Reading the interface of a minibinder against a Branchiostoma perlucin-like protein

The surface this binder covers runs along a helix of the target and spreads onto neighbouring strands and loops, which carry a mixture of aromatic and charged side chains. The target is a perlucin-like protein from Branchiostoma, and the binder is a helical miniprotein of 73 residues. All structures and outcomes here are computed, and none is measured in an experiment.

Target sequence: MQTVSAATCPDGYMKYREVCYKAFDTYKTFSESAEICRSDGGTLAMPRDAGINAFLYSLTTTLGSNDDFWFGLHDQRQEGKWTWMDDTALGTGNYTAWAADQPNSYKGEEDCALLHTGWYDYPCQEKEGFFCQVIP

Starting binder: QNPNNPRNGERERLRQRGATVEGRMEQFAEVLTVIARVGTPEEVALMVKLAKMAFTPEQVAEILRRAAEALAQ

Backbone model:
Amino acid sequence: MQTVSAATCPDGYMKYREVCYKAFDTYKTFSESAEICRSDGGTLAMPRDAGINAFLYSLTTTLGSNDDFWFGLHDQRQEGKWTWMDDTALGTGNYTAWAADQPNSYKGEEDCALLHTGWYDYPCQEKEGFFCQVIP
Amino acid sequence: QNPNNPRNGERERLRQRGATVEGRMEQFAEVLTVIARVGTPEEVALMVKLAKMAFTPEQVAEILRRAAEALAQ
């Protein structure tokens, strides 16, 4: 008998391991994307390992999208100190999927991370697709 | 809006790969291979279910063949 509210994923989300994920192919800034995820009860997705990262990328493929997608990693508070949406640091030795020569912090203005096969830093005010995650 | 970023060309080349069904099949086979290496059989089954939502049965069979070849090395 189900006794826990919100045990299933919200509409349009797919469960991978114990977390629900959704790719949005609508163009929003990093902060707008984060707010949409929060209104769904979650955050921008945090691909902390290769499996989660691959799963997120697969969601873009099922959408038929070849765009870039925000995820929940940024260095807006301090350049070069990447931080997840839950305020934990991207630590030395943690999983990363930075594309070649990334992050490059172009002009010191690329403070948010997006996914297109690999991770890229990019200006947070640009409009991109995004991934949300929700814990049921 | 980073026209002078030296990585913009690489991102565009990767986008072009995803613009065709063949490129998307390659990309999906690559991610399926990752999941098969680091995930569980249940996670692999989920990826196959996703493939069936996005590709024809013939395309799914080819994706599976490519992933199996990659895993066999």
């Amino acid at each position: 008998m189900q006794t826990v509210s919100a045990a299933t994923c919200p509409d349009g989300y797919m469960k991978y391991r114990e977390v629900c994920y959704k790719a949005f192919d609508t163009y929003k800034t990093f902060s707008e994307s984060a707010e949409i995820c929060r209104s769904d009860g979650g955050t921008l997705a945090m691909p902390r390992d290769a499996g989660i990262n691959a799963f997120l990328y697969s969601l873009t493929t099922t959408l038929g999208s070849n765009d870039d997608f925000w995820f929940g990693l940024h260095d807006q508070r301090q350049e070069g100190k990447w931080t997840w949406m839950d305020d934990t640091a991207l630590g030395t030795g943690n999983y990363t999927a930075w594309a070649a020569d990334q992050p490059n912090s172009y002009k010191g203005e690329e403070d948010c991370a997006l996914l297109h096969t690999g991770w890229y830093d990019y200006p947070c005010q640009e409009k991109e697709g995004f991934f949300c995650q929700v814990i049921p | 809006q980073n026209p002078n970023n030296p990585r913009n060309g690489e991102r565009e080349r990767l986008r072009q790969r995803g613009a065709t069904v063949e490129g998307r099949m390659e990309q999906f086979a690559e991610v399926l291979t990752v999941i098969a290496r680091v995930g569980t059989p249940e996670e692999v089954a989920l990826m196959v279910k996703l493939a069936k939502m996005a590709f024809t049965p013939e395309q799914v069979a080819e994706i599976l063949r490519r992933a199996a070849e990659a895993l066999a090395q």

Each step mutates the binder and is compared with the running best, which at first is the starting design.

What happens when Leu46Arg/Met53Glu puts two charges into the binder's third helix?

Prediction: The pair is expected to hurt greatly, and no reliable bound arrangement emerges. In the starting design, Leu46 rests against the target's Phe55 and Met53 against its Met14. Charged groups are probably poor partners for these greasy side chains, though either mutation could be responsible. The running best stands.

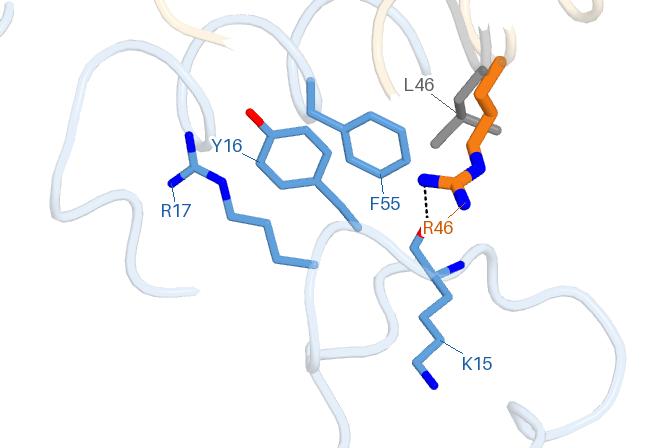
Leu46Arg near the target's Lys15, Tyr16, Arg17 and Phe55, with the old side chain gray, the new one orange and target residues blue, as in all the close-ups. Throughout, dashed lines are the polar contacts of just the one model drawn; some don't hold up in repeat predictions, and the text doesn't count them.

How does Phe55Met, in the loop after the binder's third helix, fare?

Prediction: Predicted affinity decreases. The binder's Phe55 lies against the target's Thr61, whereas methionine finds no lasting partner, and the binder's Phe28 also loses the target's Ser58. A broad, rigid ring seems to hold this edge better than a flexible chain. Phenylalanine stays.

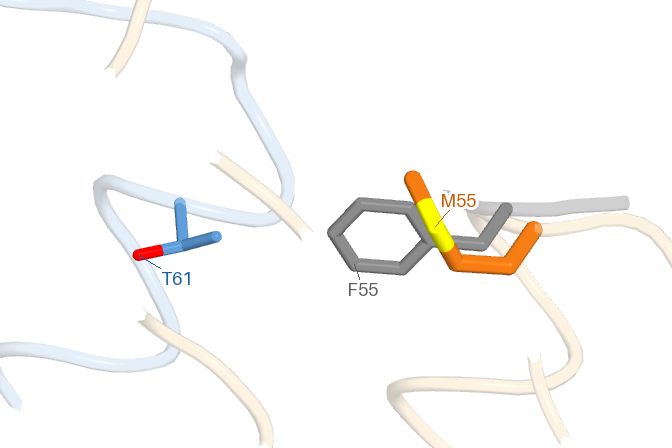
The binder's Phe55Met beside the target's Thr61.

What does Glu10His do in the first helix?

Prediction: Predicted affinity is essentially unchanged. Glutamate only grazes the target's Tyr120, and histidine does the same, which suggests that neither contributes much. The binder's Met53 loses the target's Met14 without evident cost. The mutation is not kept.

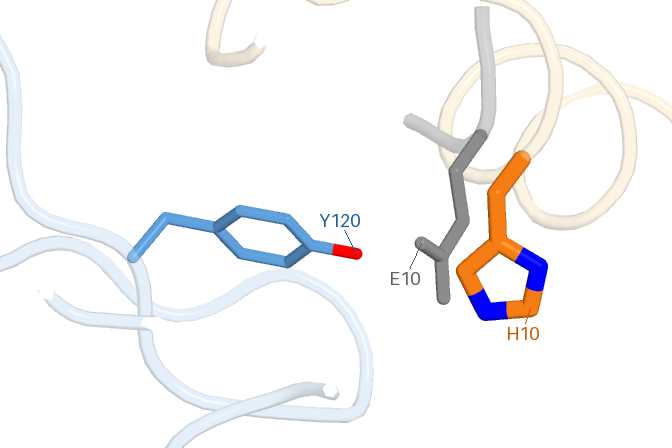
Glu10His beside the target's Tyr120.

What follows from Val31Ile/Leu46Glu, in the second and third helices?

Prediction: The modelled interface deteriorates severely, leaving the binder without a dependable placement. Val31 normally sits against the target's Ala54 and Tyr57, where isoleucine may be too bulky, and glutamate puts a charge where Leu46 meets the target's Phe55. Both failed variants with a charge at 46 carry a second mutation, so that position is only a suspect. The pair is discarded.

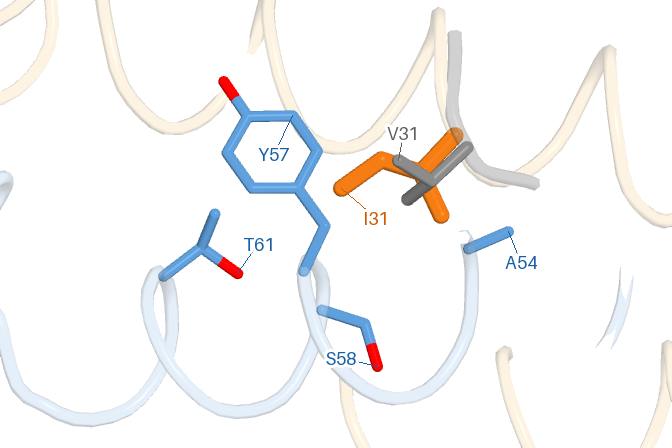
Val31Ile with the target's Ala54, Tyr57, Ser58 and Thr61.

And what of Leu46Val on its own?

Prediction: This mutation is predicted to impair binding. Valine still reaches the target's Phe55, but the surroundings change. The binder's Ile35 trades the target's Gly51 for that same ring, Glu43 loses its hydrogen bond to the target's Tyr16, and Met53 leaves the target's Met14. Being nonpolar is apparently not enough here, and leucine's length and shape may keep its neighbours seated. Leu46 remains.

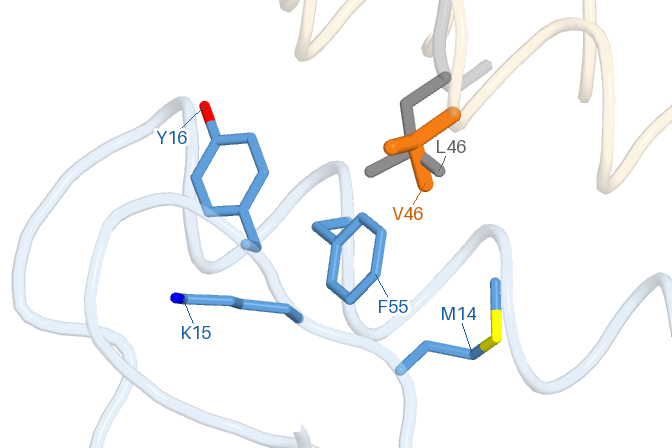
Leu46Val with the target's Met14, Lys15, Tyr16 and Phe55.

What is the effect of Gln27Pro, in the second helix?

Prediction: It is expected to enhance affinity. Glutamine both touches the target's Tyr57 and hydrogen-bonds to it, while proline keeps only the packing. Elsewhere, the binder's Arg7 gains a salt bridge and a backbone hydrogen bond with the target's Asp121, and settles against its Tyr122. Proline's compact ring can suit an aromatic face, and its rigidity may help position the first helix, but the cause is uncertain. This design becomes the running best.

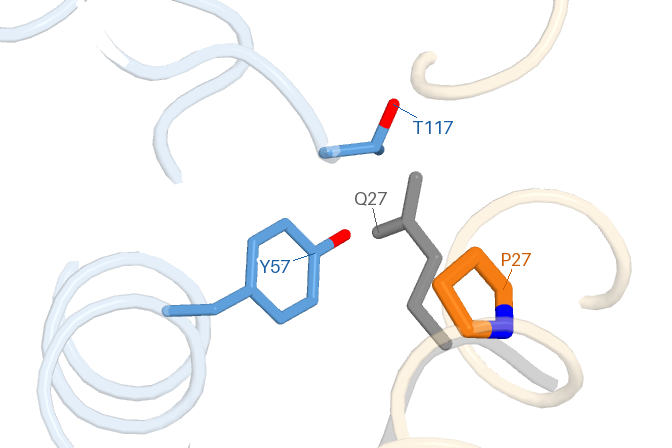
Gln27Pro with the target's Tyr57 and Thr117.

What about Val31Pro, one turn further along that helix?

Prediction: A large loss of affinity is predicted, and the model cannot place the binder with confidence. Valine's contacts with the target's Ala54 and Tyr57 are at stake, but so is the backbone. Proline lacks the amide hydrogen that helical bonding needs, so it may distort the helix just where it crosses the target's own. Val31 is retained.

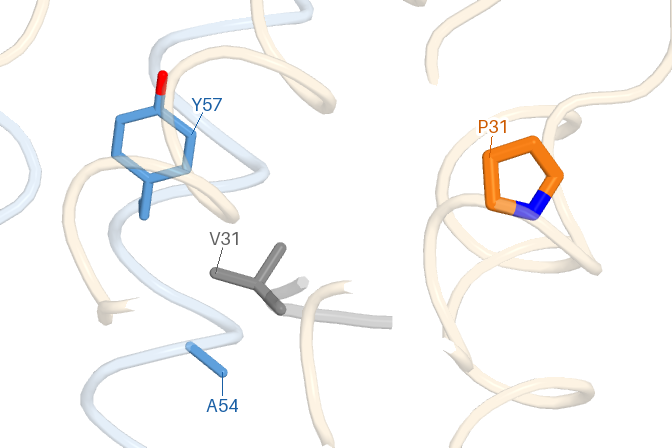
Val31Pro, laid onto the earlier design's pose, with the target's Ala54 and Tyr57.

How does the first helix take Glu10Tyr/Arg11Val?

Prediction: The pair is expected to reduce affinity. Tyr10 makes real contact with the target's Tyr120, which glutamate only brushes. However, Arg11 forms salt bridges with the target's Asp68 and Glu128 and leans on its Tyr122, while valine hardly reaches Asp68 or Tyr122. The binder's Arg7 also loses Tyr120. A short nonpolar residue may be a poor match for this acidic, aromatic patch, although the two mutations cannot be separated. Neither is adopted.

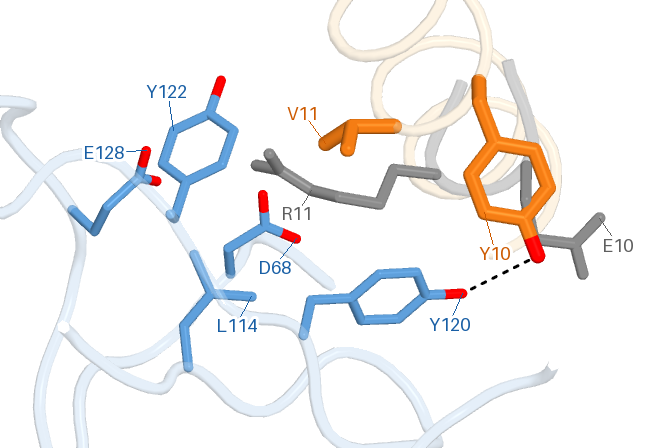
Glu10Tyr/Arg11Val with the target's Asp68, Leu114, Tyr120, Tyr122 and Glu128.

What comes of Val31Ala/Leu50Ile, in the second and third helices?

Prediction: The modelled interface improves. Ala31 keeps valine's contact with the target's Ala54 and gives up Tyr57. Ile50, like leucine, touches the target's Met14 and Phe55, but meets Ser58 in place of Thr62. The binder's Met47 gains the target's Phe55, and the binder's Ala54 gains Thr62. A small, helix-friendly residue and a reshaped hydrophobic one may let the helices nest more snugly, though neither can be credited alone. Both join Pro27 in the running best.

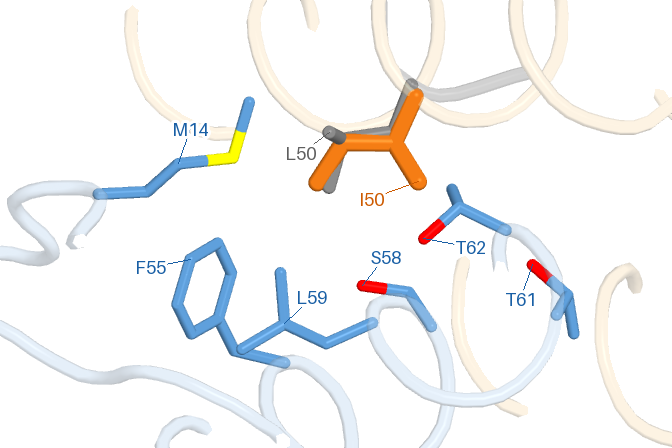
Leu50Ile with the target's Met14, Phe55, Ser58, Leu59, Thr61 and Thr62.

What does Leu14Phe bring to the first helix?

Prediction: Predicted binding stays about level. Leu14 touches the target's His116 and Tyr120, with a backbone hydrogen bond to His116. Phenylalanine keeps only the packing against His116, but the binder shifts and its Pro6 meets both target rings. The gains and losses may simply cancel. Leucine stays.

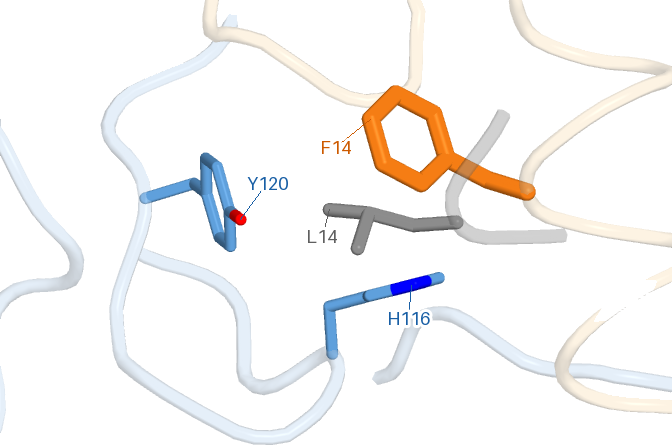
Leu14Phe with the target's His116 and Tyr120.

How does Met47Arg, in the third helix, turn out?

Prediction: It is predicted to impair binding severely, and no trustworthy complex forms in the model. Met47 lies against the target's Phe55 and Ser58. Arginine is also long and flexible, but its charged tip needs water or an acidic partner, and this patch probably offers neither once covered. Because the mutation comes alone, the loss belongs to position 47, which keeps its methionine.

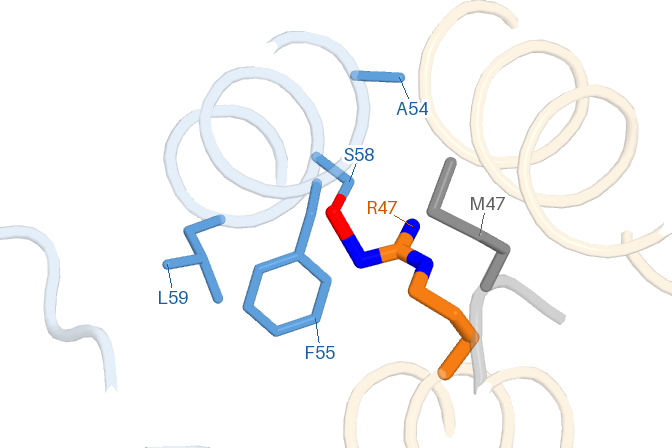
Met47Arg with the target's Ala54, Phe55, Ser58 and Leu59.

What happens with Arg7Asp/Arg11His, both in the first helix?

Prediction: Little change in affinity is expected. Arg7 rests on the target's Tyr122, whereas aspartate only skims its Gln102, Asn104 and Tyr106. His11 gives up the salt bridges to the target's Asp68 and Glu128 but lies against Tyr120 and Tyr122. Ring packing may compensate in a way that valine cannot, so those salt bridges look replaceable. The running best is unchanged.

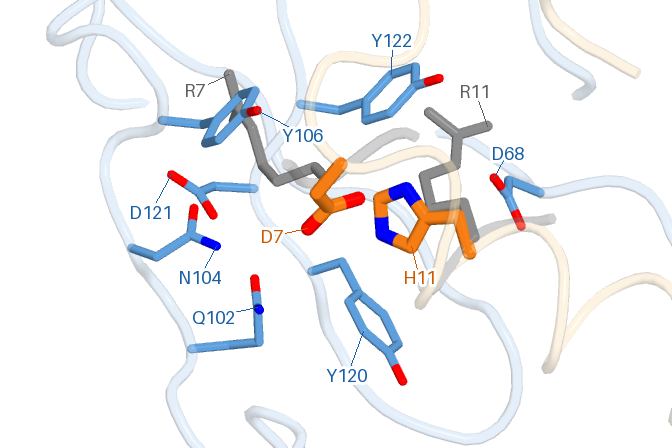
Arg7Asp/Arg11His with the target's Asp68, Gln102, Asn104, Tyr106, Tyr120, Asp121 and Tyr122.

What is the outcome of Glu10Met/Ala54Glu, in the first and third helices?

Prediction: Predicted affinity decreases. Neither residue at position 10 holds a steady contact. The binder's Ala54 fits against the target's Thr61 and Thr62, and glutamate keeps only Thr62. The second helix also rearranges its contacts: Pro27, Phe28 and Ile35 lose the target's Thr117, Thr61 and Gly51 respectively, while Ala31 gains Ser58 and Ile35 gains Phe55. The larger, charged residue at 54 is the likelier cause, though it is not tested alone. The pair is dropped.

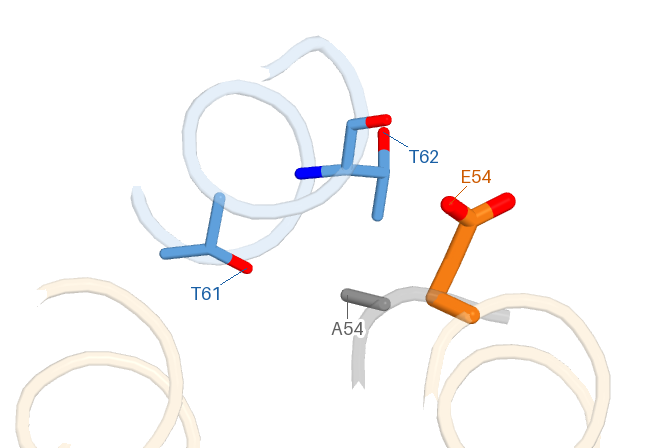
The binder's Ala54Glu with the target's Thr61 and Thr62.

How does Ile35Leu/Glu43Asp, in the second and third helices, compare?

Prediction: These mutations are expected to hurt. Leu35 keeps isoleucine's contacts with the target's Tyr16 and Gly51 but misses its Ala54. Asp43 preserves the salt bridge to the target's Arg17 and still touches Tyr16, yet loses the hydrogen bond to it. The binder's Met47 leaves the target's Phe55, while Arg11 gains a hydrogen bond to the target's Tyr122. Shape and reach seem to matter even when the chemistry is conserved, though the blame cannot be divided. Ile35 and Glu43 stay.

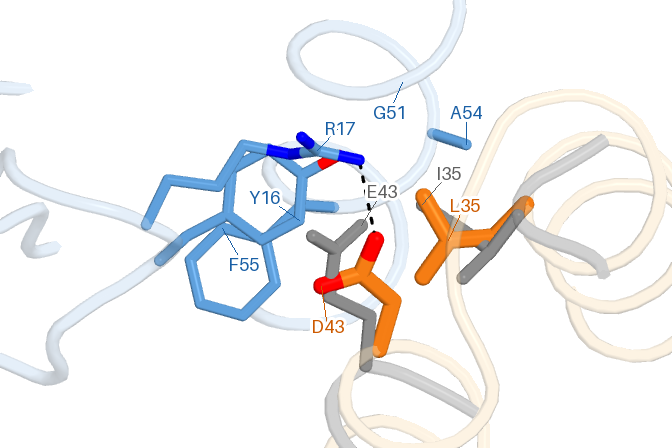
Ile35Leu/Glu43Asp with the target's Tyr16, Arg17, Gly51, Ala54 and Phe55.

What does Arg15Gln do in the first helix?

Prediction: The modelled interface is about as good as before. Arginine's salt bridge to the target's Asp68 disappears, and glutamine comes only lightly against its Asp67 and His116. Meanwhile the binder's Arg24 gains a hydrogen bond to the backbone of the target's Leu63. That bond may compensate, or the salt bridge may be worth little to begin with. The mutation is not carried forward.

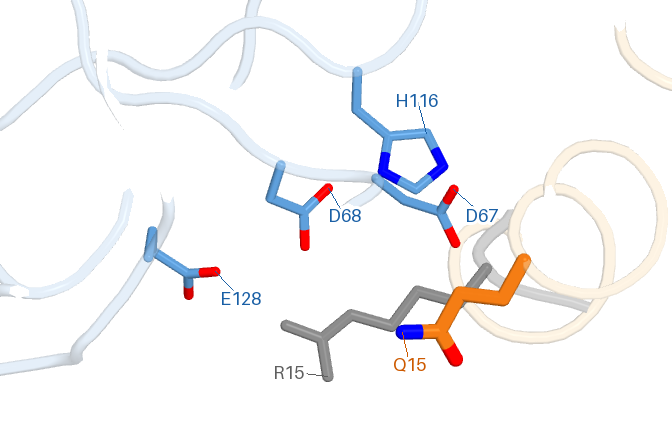
Arg15Gln with the target's Asp67, Asp68, His116 and Glu128.

What results from Ile35Lys, in the second helix?

Prediction: Predicted affinity falls steeply, and the model finds no convincing way to dock the binder. Ile35 fills a space lined by the target's Tyr16, Gly51 and Ala54. Lysine probably fits that space poorly and brings a charge into a largely nonpolar setting. Isoleucine is kept.

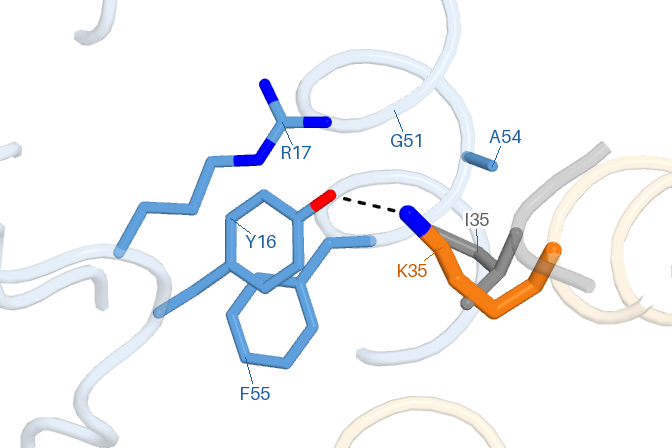
Ile35Lys with the target's Tyr16, Arg17, Gly51, Ala54 and Phe55.

The best design overall carries Gln27Pro/Val31Ala/Leu50Ile. It is predicted to bind far better than the starting design, and its interface is modelled with confidence.

Final binder: QNPNNPRNGERERLRQRGATVEGRMEPFAEALTVIARVGTPEEVALMVKIAKMAFTPEQVAEILRRAAEALAQ

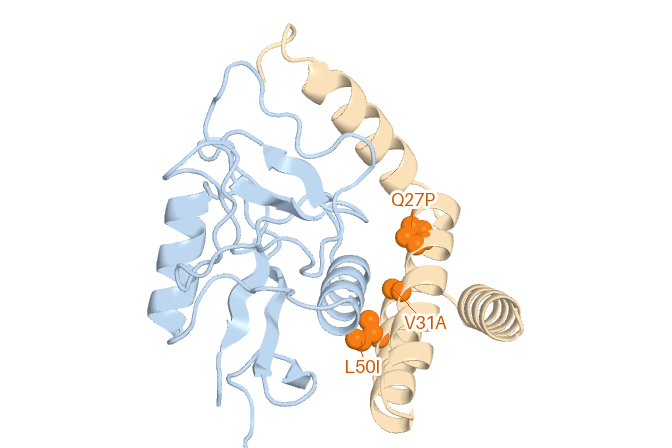
The whole final complex, with the target pale blue, the binder pale orange and the side chains that differ from the start as orange spheres.

So what does this target want from a binder? The predictions favor a closely fitted nonpolar face, supplied by the second and third helices. The binder's Ile35 covers the target's Tyr16, Gly51 and Ala54, while Leu46, Met47 and Ile50 gather around the target's Phe55. Alanine at binder position 31, together with Ile50, suits the target's helix, and proline is favored at 27, against the target's Tyr57. At the edges, the predictions support keeping a small residue at binder position 54, an aromatic ring at 55, and a glutamate at 43 that reaches both Tyr16 and Arg17 of the target.

The first helix appears more forgiving. Its salt bridges can be traded at little predicted cost, although position 11 seems to need a side chain that engages either the target's acids or its tyrosines. The predictions argue most strongly against a positive charge at 35 or 47 and proline at 31, and they also disfavor shortening Leu46 and, less certainly, placing charges at 46, 53 or 54.